Nanobody design against a DUF5615 domain-containing protein from Sulfolobaceae

The surface that the binder covers on this Sulfolobaceae DUF5615 domain-containing protein is mostly helical, a patch of tyrosines and aliphatic side chains interrupted by a glutamine and a glutamate. All structures and binding outcomes described here are predicted by computation, and none comes from an experiment.

Target sequence: MIPIIFDLSLKGFYKWCKKRLEYLGFEPMVTPYRYDYQIMIYAELINGIVVTTDKDFLKFKRAVVLKNDKYEKMYVRMLKEIHRILEA

Starting nanobody: QVQLQESGGGLVQAGGSLRLSCAASGRTDSLGVMGWFRKAPGKEREFVAAIVLSSGNTYYADSVKGRFAFSRDNAKNTVYLQMNSLKPEDTAVYYCVAAEKDNYYPLRPEHVDYWGQGTQVTVSS

Here is the predicted structure of the unmutated complex.
Amino acid sequence: MIPIIFDLSLKGFYKWCKKRLEYLGFEPMVTPYRYDYQIMIYAELINGIVVTTDKDFLKFKRAVVLKNDKYEKMYVRMLKEIHRILEA
Amino acid sequence: QVQLQESGGGLVQAGGSLRLSCAASGRTDSLGVMGWFRKAPGKEREFVAAIVLSSGNTYYADSVKGRFAFSRDNAKNTVYLQMNSLKPEDTAVYYCVAAEKDNYYPLRPEHVDYWGQGTQVTVSS
């Protein structure tokens, strides 16, 4: 199962989509790390995908950078980006 | 078991360059990540740079981006840190570090598997 690693600021969105992602076969989690280098290295080590609102992650290939919005819109956008990362 | 030996430290004037080397010996095929930390007097150990060995992807602390460059020589189990545009603030003991493939802590200092003995870098004004 592919880990989906949520930024600490997205705990609410994580809780909202946790079971939805598990049903699709993903492994959602909240990052245990606060430094960008730790988050990026951890994601690489476990073949995970980072979900964040932090634009500093736009350069990281395995990141989904979202704009704060209604959770339903954020979820659709996140799934599209996850599938793009996985097809690459 | 892996041993790490740093070299290349020394005294350099501000604006100068140094190249640090870290030679790994022992069961080096078990390594997944290598990197550099530094320790200045009165400060906590600070992440400098890392390489994930399977991908070759490199990561840098913001304070050194654009000035330091990581590279490796797979044939010799050696990694390098090219340090350019050195500043007095870069003065520290530099430690090579390594983590095994099954260590998924992302170079947290307290979970690093192997530490080198350190090499002193001193940058004078």

Residues are numbered sequentially along each chain, without an antibody numbering scheme. At the outset, the binder's CDR2 faces target Met40, Ile41 and Glu44, while its CDR3 lies across Tyr33, Gln38, Ile41, Tyr42, Leu45 and Ile46. Binder Val33 in CDR1 meets target Leu45, and framework Phe47 rests on target Tyr37. Every edit is made to the binder, and each design is compared with its parent, the best design up to that point.

(1) With Tyr104Leu in CDR3, the binder is predicted to outperform the parent. The tyrosine packs against target Tyr42, Leu45 and Ile46, whereas leucine only grazes these and Tyr33. Elsewhere, binder Tyr59 reaches target Phe60 and the Leu107 backbone hydrogen-bonds to target Tyr37, although Val33 loosens from target Leu45 and Asp62 nears the like-charged target Asp56. A smaller nonpolar side chain may let the whole binder seat better. The edit is carried forward.

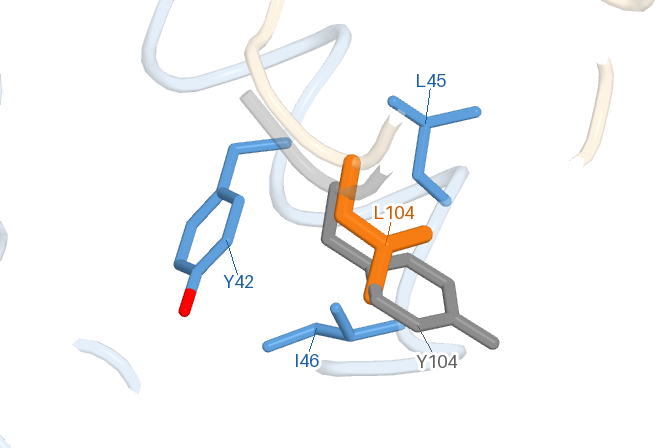
Tyr104Leu beside target Tyr42, Leu45 and Ile46, with the old side chain gray, the new one orange and target residues blue. Only one of the repeated predictions is pictured each time, with dashes for its possible hydrogen bonds; a bond that most other predictions lack is treated as absent in the text.

(2) Carrying Asn57Ser in CDR2 with Glu100Asp and Leu104Tyr in CDR3, the binder is expected to bind far less readily. In the parent, Asn57 hydrogen-bonds to and packs against target Glu44, Leu104 makes light contacts, and Glu100 has no steady partner. The variant cannot be placed with confidence. Serine may be too short to replace asparagine, but the accompanying edits, including the reversal of the first gain, prevent attribution.

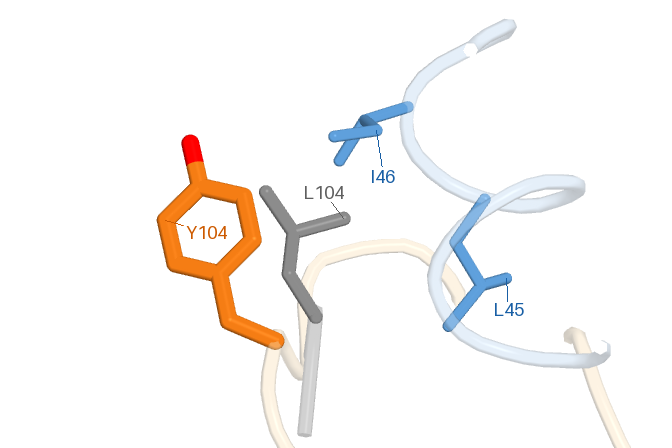
Leu104Tyr near target Leu45 and Ile46, with the variant laid onto the earlier design's pose.

(3) The combination of Val33Leu in CDR1, Ser55Glu in CDR2 and Leu107Ile in CDR3 has a strongly unfavorable predicted effect on binding. No reliable pose emerges. In the parent, Val33 brushes target Leu45, Ser55 hydrogen-bonds to target Glu44, and the Leu107 backbone bonds to target Tyr37. Repulsion between the new glutamate and Glu44 is a plausible cause, though it is not tested alone.

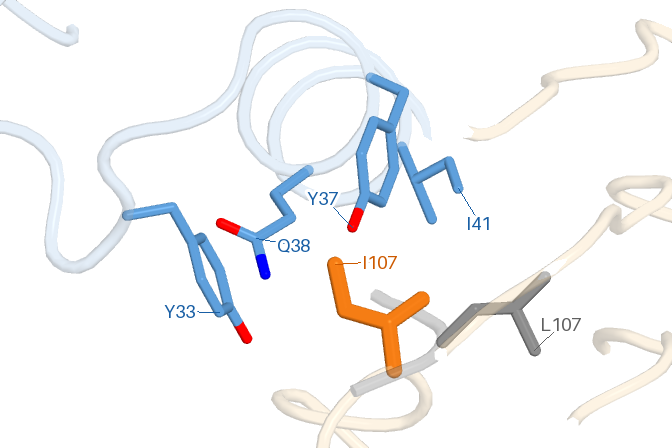
Leu107Ile with target Tyr33, Tyr37, Gln38 and Ile41.

(4) For the variant with Tyr59Arg in CDR2 and Tyr105Asn in CDR3, modelled binding strength shrinks sharply. The parent's Tyr59 packs on target Met40, Ile41 and Phe60 and hydrogen-bonds to Glu44, while Tyr105 just reaches target Tyr33 and Leu45. The variant's placement is uncertain. Arginine could pair with a glutamate, but it probably cannot replace the ring's nonpolar packing, and the second edit may also contribute.

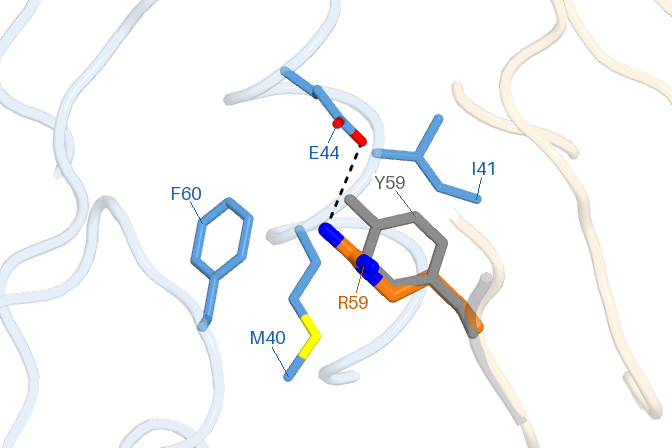
Tyr59Arg among target Met40, Ile41, Glu44 and Phe60.

(5) With Asp102Thr and Arg108Leu, both in CDR3, the binder underperforms the parent in the prediction. Position 102 has no steady contact before or after. Arg108 packs on target Tyr33, whereas leucine packs on Gln38 instead, and binder Pro106 loses its own contact with Gln38. Giving up Tyr33 may be costly, although an indirect effect of the threonine cannot be excluded.

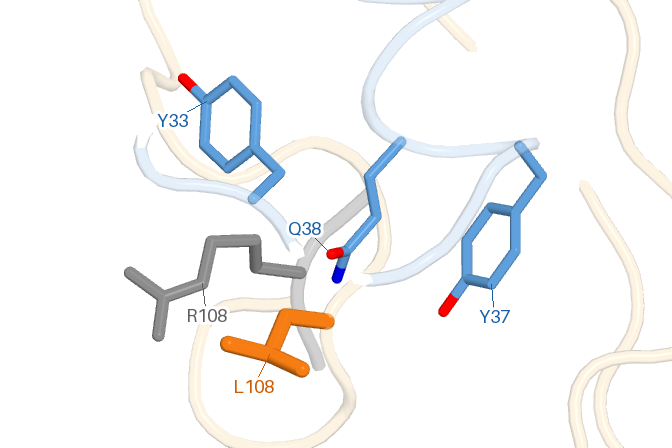
Arg108Leu near target Tyr33, Tyr37 and Gln38.

(6) Bearing only Asn57Lys in CDR2, the binder is predicted to engage the target much less readily. Asparagine both packs against and hydrogen-bonds to target Glu44, while the lysine variant has no dependable pose. An opposite charge might seem a natural partner for glutamate, but the result suggests that the reach and geometry of the compact amide matter more here.

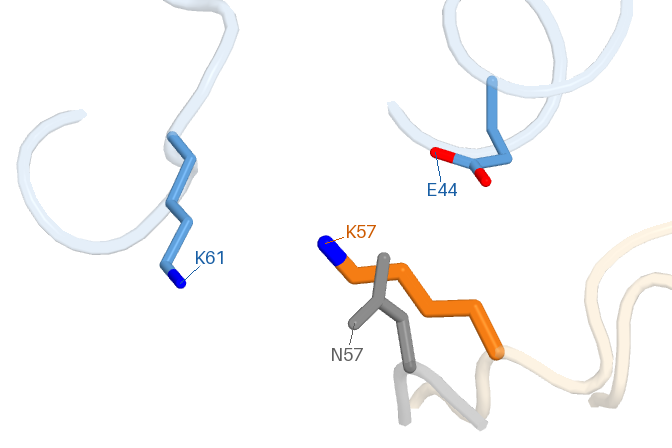
Asn57Lys with target Glu44 and Lys61.

(7) The computed effect of Ser54Arg in CDR2 together with Glu100Pro in CDR3 is favorable. Ser54 has no steady contact, but arginine hydrogen-bonds to the backbone of target Glu44 and to Asn47, and binder Val52 gains packing on target Ile41. Position 100 remains without a partner. The long arginine may help by reaching unused polar groups, and proline may stiffen CDR3, but their shares cannot be separated. Both edits pass into the new parent.

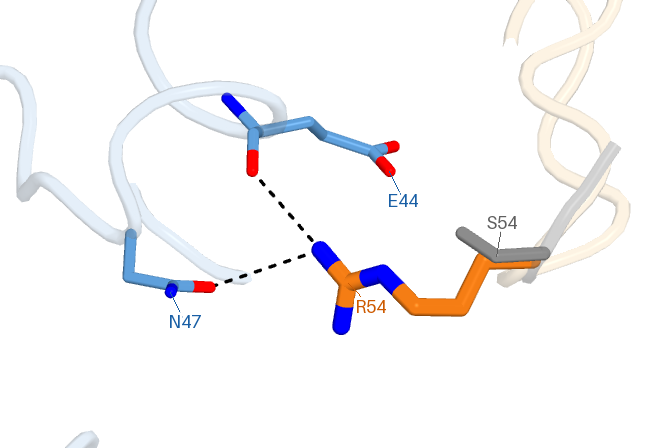
Ser54Arg beside target Glu44 and Asn47.

(8) For the Leu104Arg variant in CDR3, predicted binding weakens greatly. In the current parent, leucine packs on target Leu45. Arginine instead hydrogen-bonds to target Tyr42 and, through its backbone, to Tyr33. Binder Tyr105 and Arg108 pick up target Pro32, Pro106 trades target Tyr33 and Gln38 for Leu45, and Tyr59 leaves target Phe60. The new hydrogen bonds apparently fail to compensate for the disturbed packing.

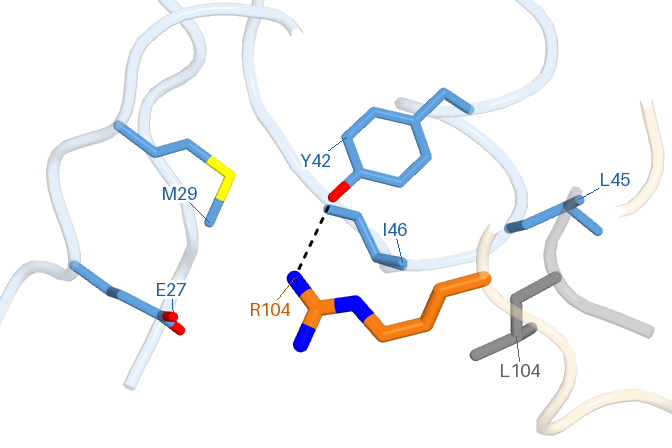
Leu104Arg with target Glu27, Met29, Tyr42, Leu45 and Ile46.

(9) With Tyr105Lys in CDR3, the modelled binder falls short of the parent. Tyrosine lightly touches target Tyr33 and Leu45, and lysine retains only the slight contact with Leu45. Binder Val33 and Arg108 gain packing on target Leu45 and Gln38, respectively, but Val52 and Pro106 both lose target Ile41. The ring may therefore help position its neighbors despite making little contact itself.

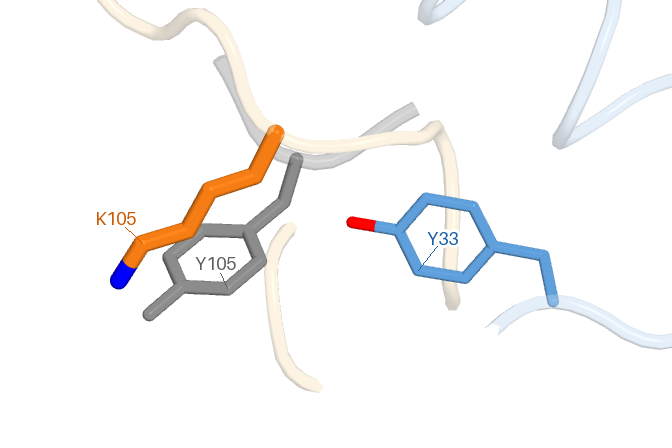
Tyr105Lys near target Tyr33.

(10) Given Val33Trp in CDR1 and Leu104Trp in CDR3, the binder is expected to bind far less readily. Trp33 packs on target Leu45, which valine only brushes, but Trp104 gives up leucine's packing there and merely skims Tyr42. Binder Leu107 gains target Gln38 while losing its backbone bond to Tyr37. Binder Pro106 loses Gln38, and Tyr59 loses target Phe60. Two bulky rings may crowd this region, though neither can be blamed individually.

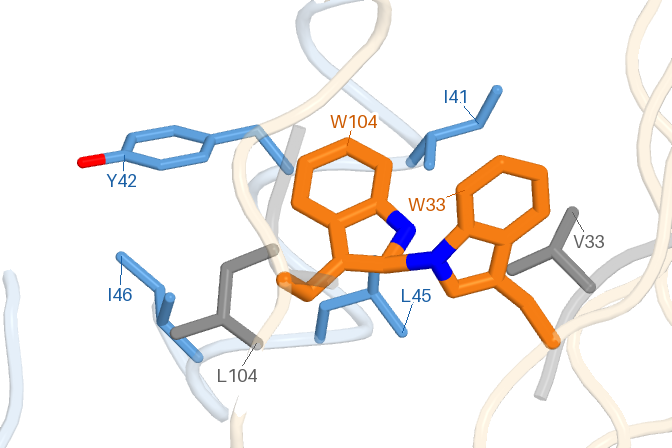
Leu104Trp and Val33Trp with target Ile41, Tyr42, Leu45 and Ile46.

(11) Taken together, Val52His in CDR2 and Asn103Tyr and Tyr105Phe in CDR3 are markedly unfavorable for predicted binding. The parent's Val52 packs on target Ile41 and Glu44, and the other two residues touch the target only lightly, both at Leu45 and Tyr105 also at Tyr33. The variant yields no trustworthy pose. A larger, polar histidine might fit poorly in valine's place, but the cause remains unresolved.

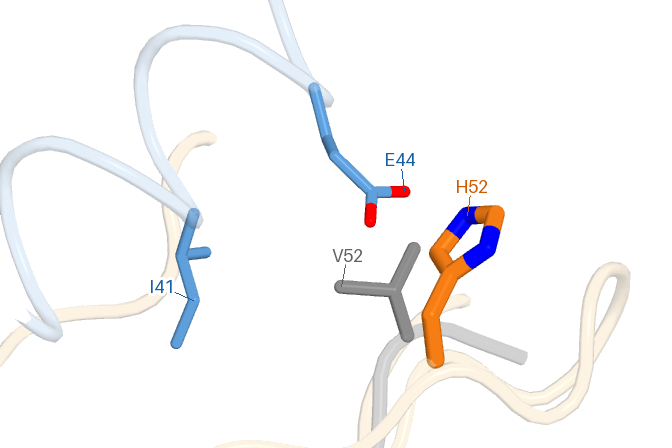
Val52His near target Ile41 and Glu44, with the variant laid onto the earlier design's pose.

(12) For the Leu104His variant, the computed strength of binding drops steeply. Histidine exchanges leucine's packing on target Leu45 for packing on Tyr42 and a backbone hydrogen bond to Tyr33, while binder Pro106 shifts from target Gln38 to Leu45. This resembles the arginine variant. Alongside the tyrosine and tryptophan results, it suggests that this CDR3 position prefers a modest aliphatic side chain.

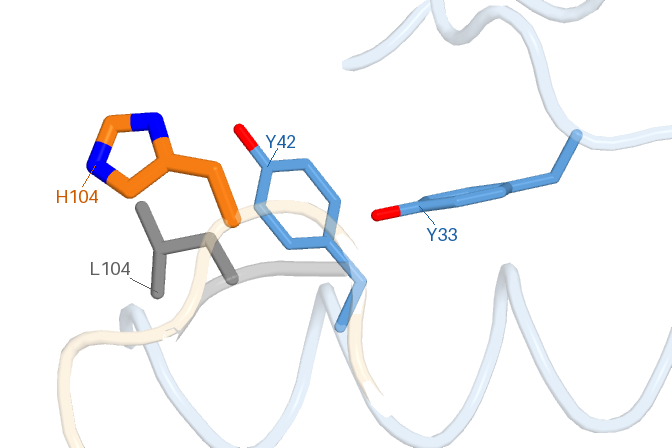
Leu104His with target Tyr33 and Tyr42, with the old binder laid onto the new pose.

(13) With Arg108Ile in CDR3, the binder is predicted to surpass the parent. Isoleucine keeps arginine's packing on target Tyr33 and adds Gln38, although the backbone bond from binder Leu107 to target Tyr37 is lost. Leucine in design 5 packs on Gln38 alone, so the advantage may lie in a shape that reaches both residues, with the caveat that leucine comes with a second edit. Ile108 is retained.

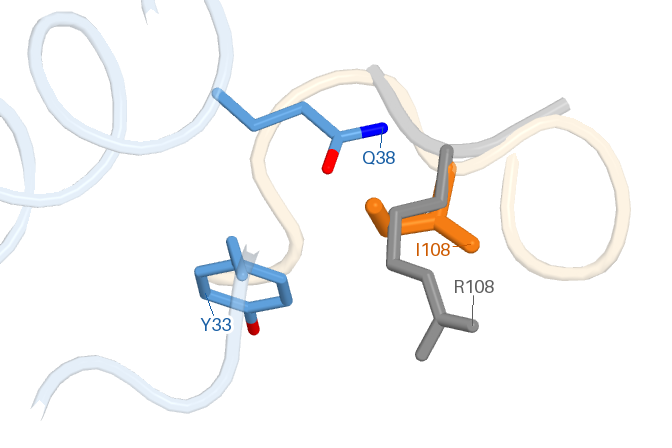
Arg108Ile beside target Tyr33 and Gln38.

(14) Carrying Val112Ile in CDR3, the binder is expected to bind about as before. Neither side chain makes steady contact with the target, which is consistent with an extra methylene group having little effect. The parent stays unchanged.

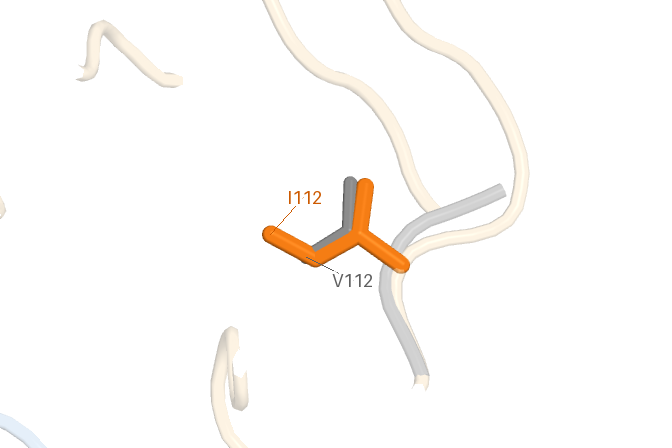
Val112Ile, with no target residue close enough to be drawn.

(15) The predicted effect of Ser55Asp and Tyr59Ser, both in CDR2, is severely unfavorable. Both original residues hydrogen-bond to target Glu44, and Tyr59 also packs on Met40, Ile41, Glu44 and Phe60. The variant cannot be positioned reliably. Aspartate would put a negative charge beside the glutamate, and serine removes the packing ring, so either edit could account for the loss.

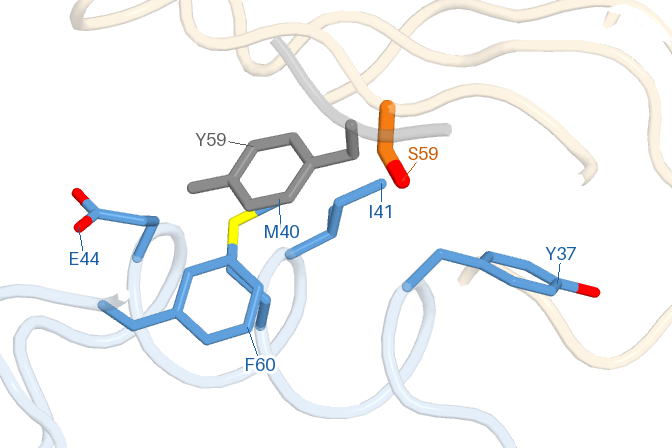
Tyr59Ser with target Tyr37, Met40, Ile41, Glu44 and Phe60.

(16) For the variant combining Gly32Ser in CDR1 with Ala99Gln and Val112Ile in CDR3, modelled binding strength grows. Ser32 makes a glancing contact with target Leu45, where glycine has no steady one, and positions 99 and 112 have no steady partner before or after. Val112Ile is about neutral alone, which points toward the other two edits, but the contacts do little to explain the gain. All three are kept.

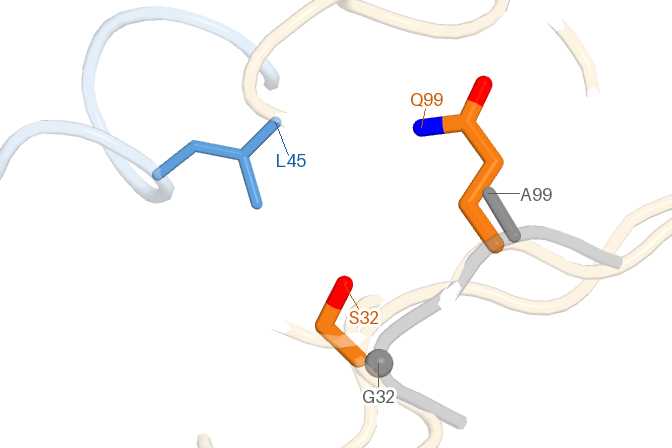
Gly32Ser and Ala99Gln, shown with target Leu45.

Design 16 is the best overall, with a confidently modelled interface and far better predicted binding than the starting nanobody. It carries Gly32Ser, Ser54Arg, Ala99Gln, Glu100Pro, Tyr104Leu, Arg108Ile and Val112Ile.

Final nanobody: QVQLQESGGGLVQAGGSLRLSCAASGRTDSLSVMGWFRKAPGKEREFVAAIVLRSGNTYYADSVKGRFAFSRDNAKNTVYLQMNSLKPEDTAVYYCVAQPKDNLYPLIPEHIDYWGQGTQVTVSS

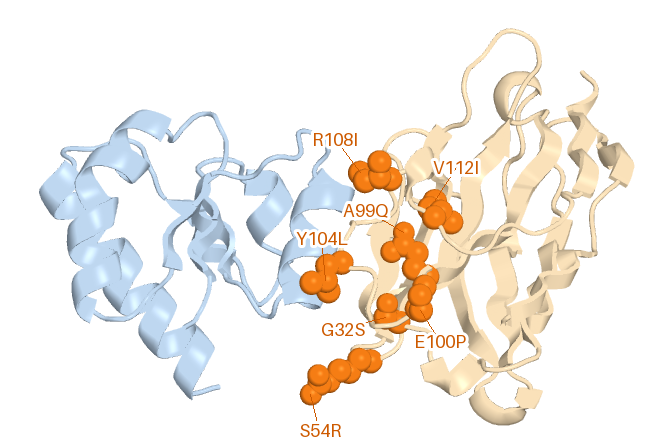
The final complex, with the target pale blue, the binder pale orange and side chains that differ from the start as orange spheres.

The predictions favor a binder that surrounds target Glu44 with neutral hydrogen-bonding side chains, here Ser55, Asn57 and Tyr59. The ring of Tyr59 also covers target Met40 and Ile41, supported by the small nonpolar Val52 on Ile41, while Phe47 rests on target Tyr37. In CDR3 they favor compact nonpolar residues: Leu104 against target Leu45, Pro106 across Tyr33, Gln38, Ile41 and Tyr42, and Ile108 spanning Tyr33 and Gln38. Binder Arg54 belongs to a favorable pair of edits, but its hydrogen bonds are not among the final contacts, so its role is less certain.

On the same computed evidence, the substitutions to avoid are lysine at binder positions 57 and 105, and charged or aromatic side chains at 104. Acidic residues at 55 and removal of the Tyr59 ring also appear harmful, although they are seen only in combination with other edits. Across these designs, added hydrogen bonds or bulk appear to be poor exchanges when they displace the packing of neighboring residues.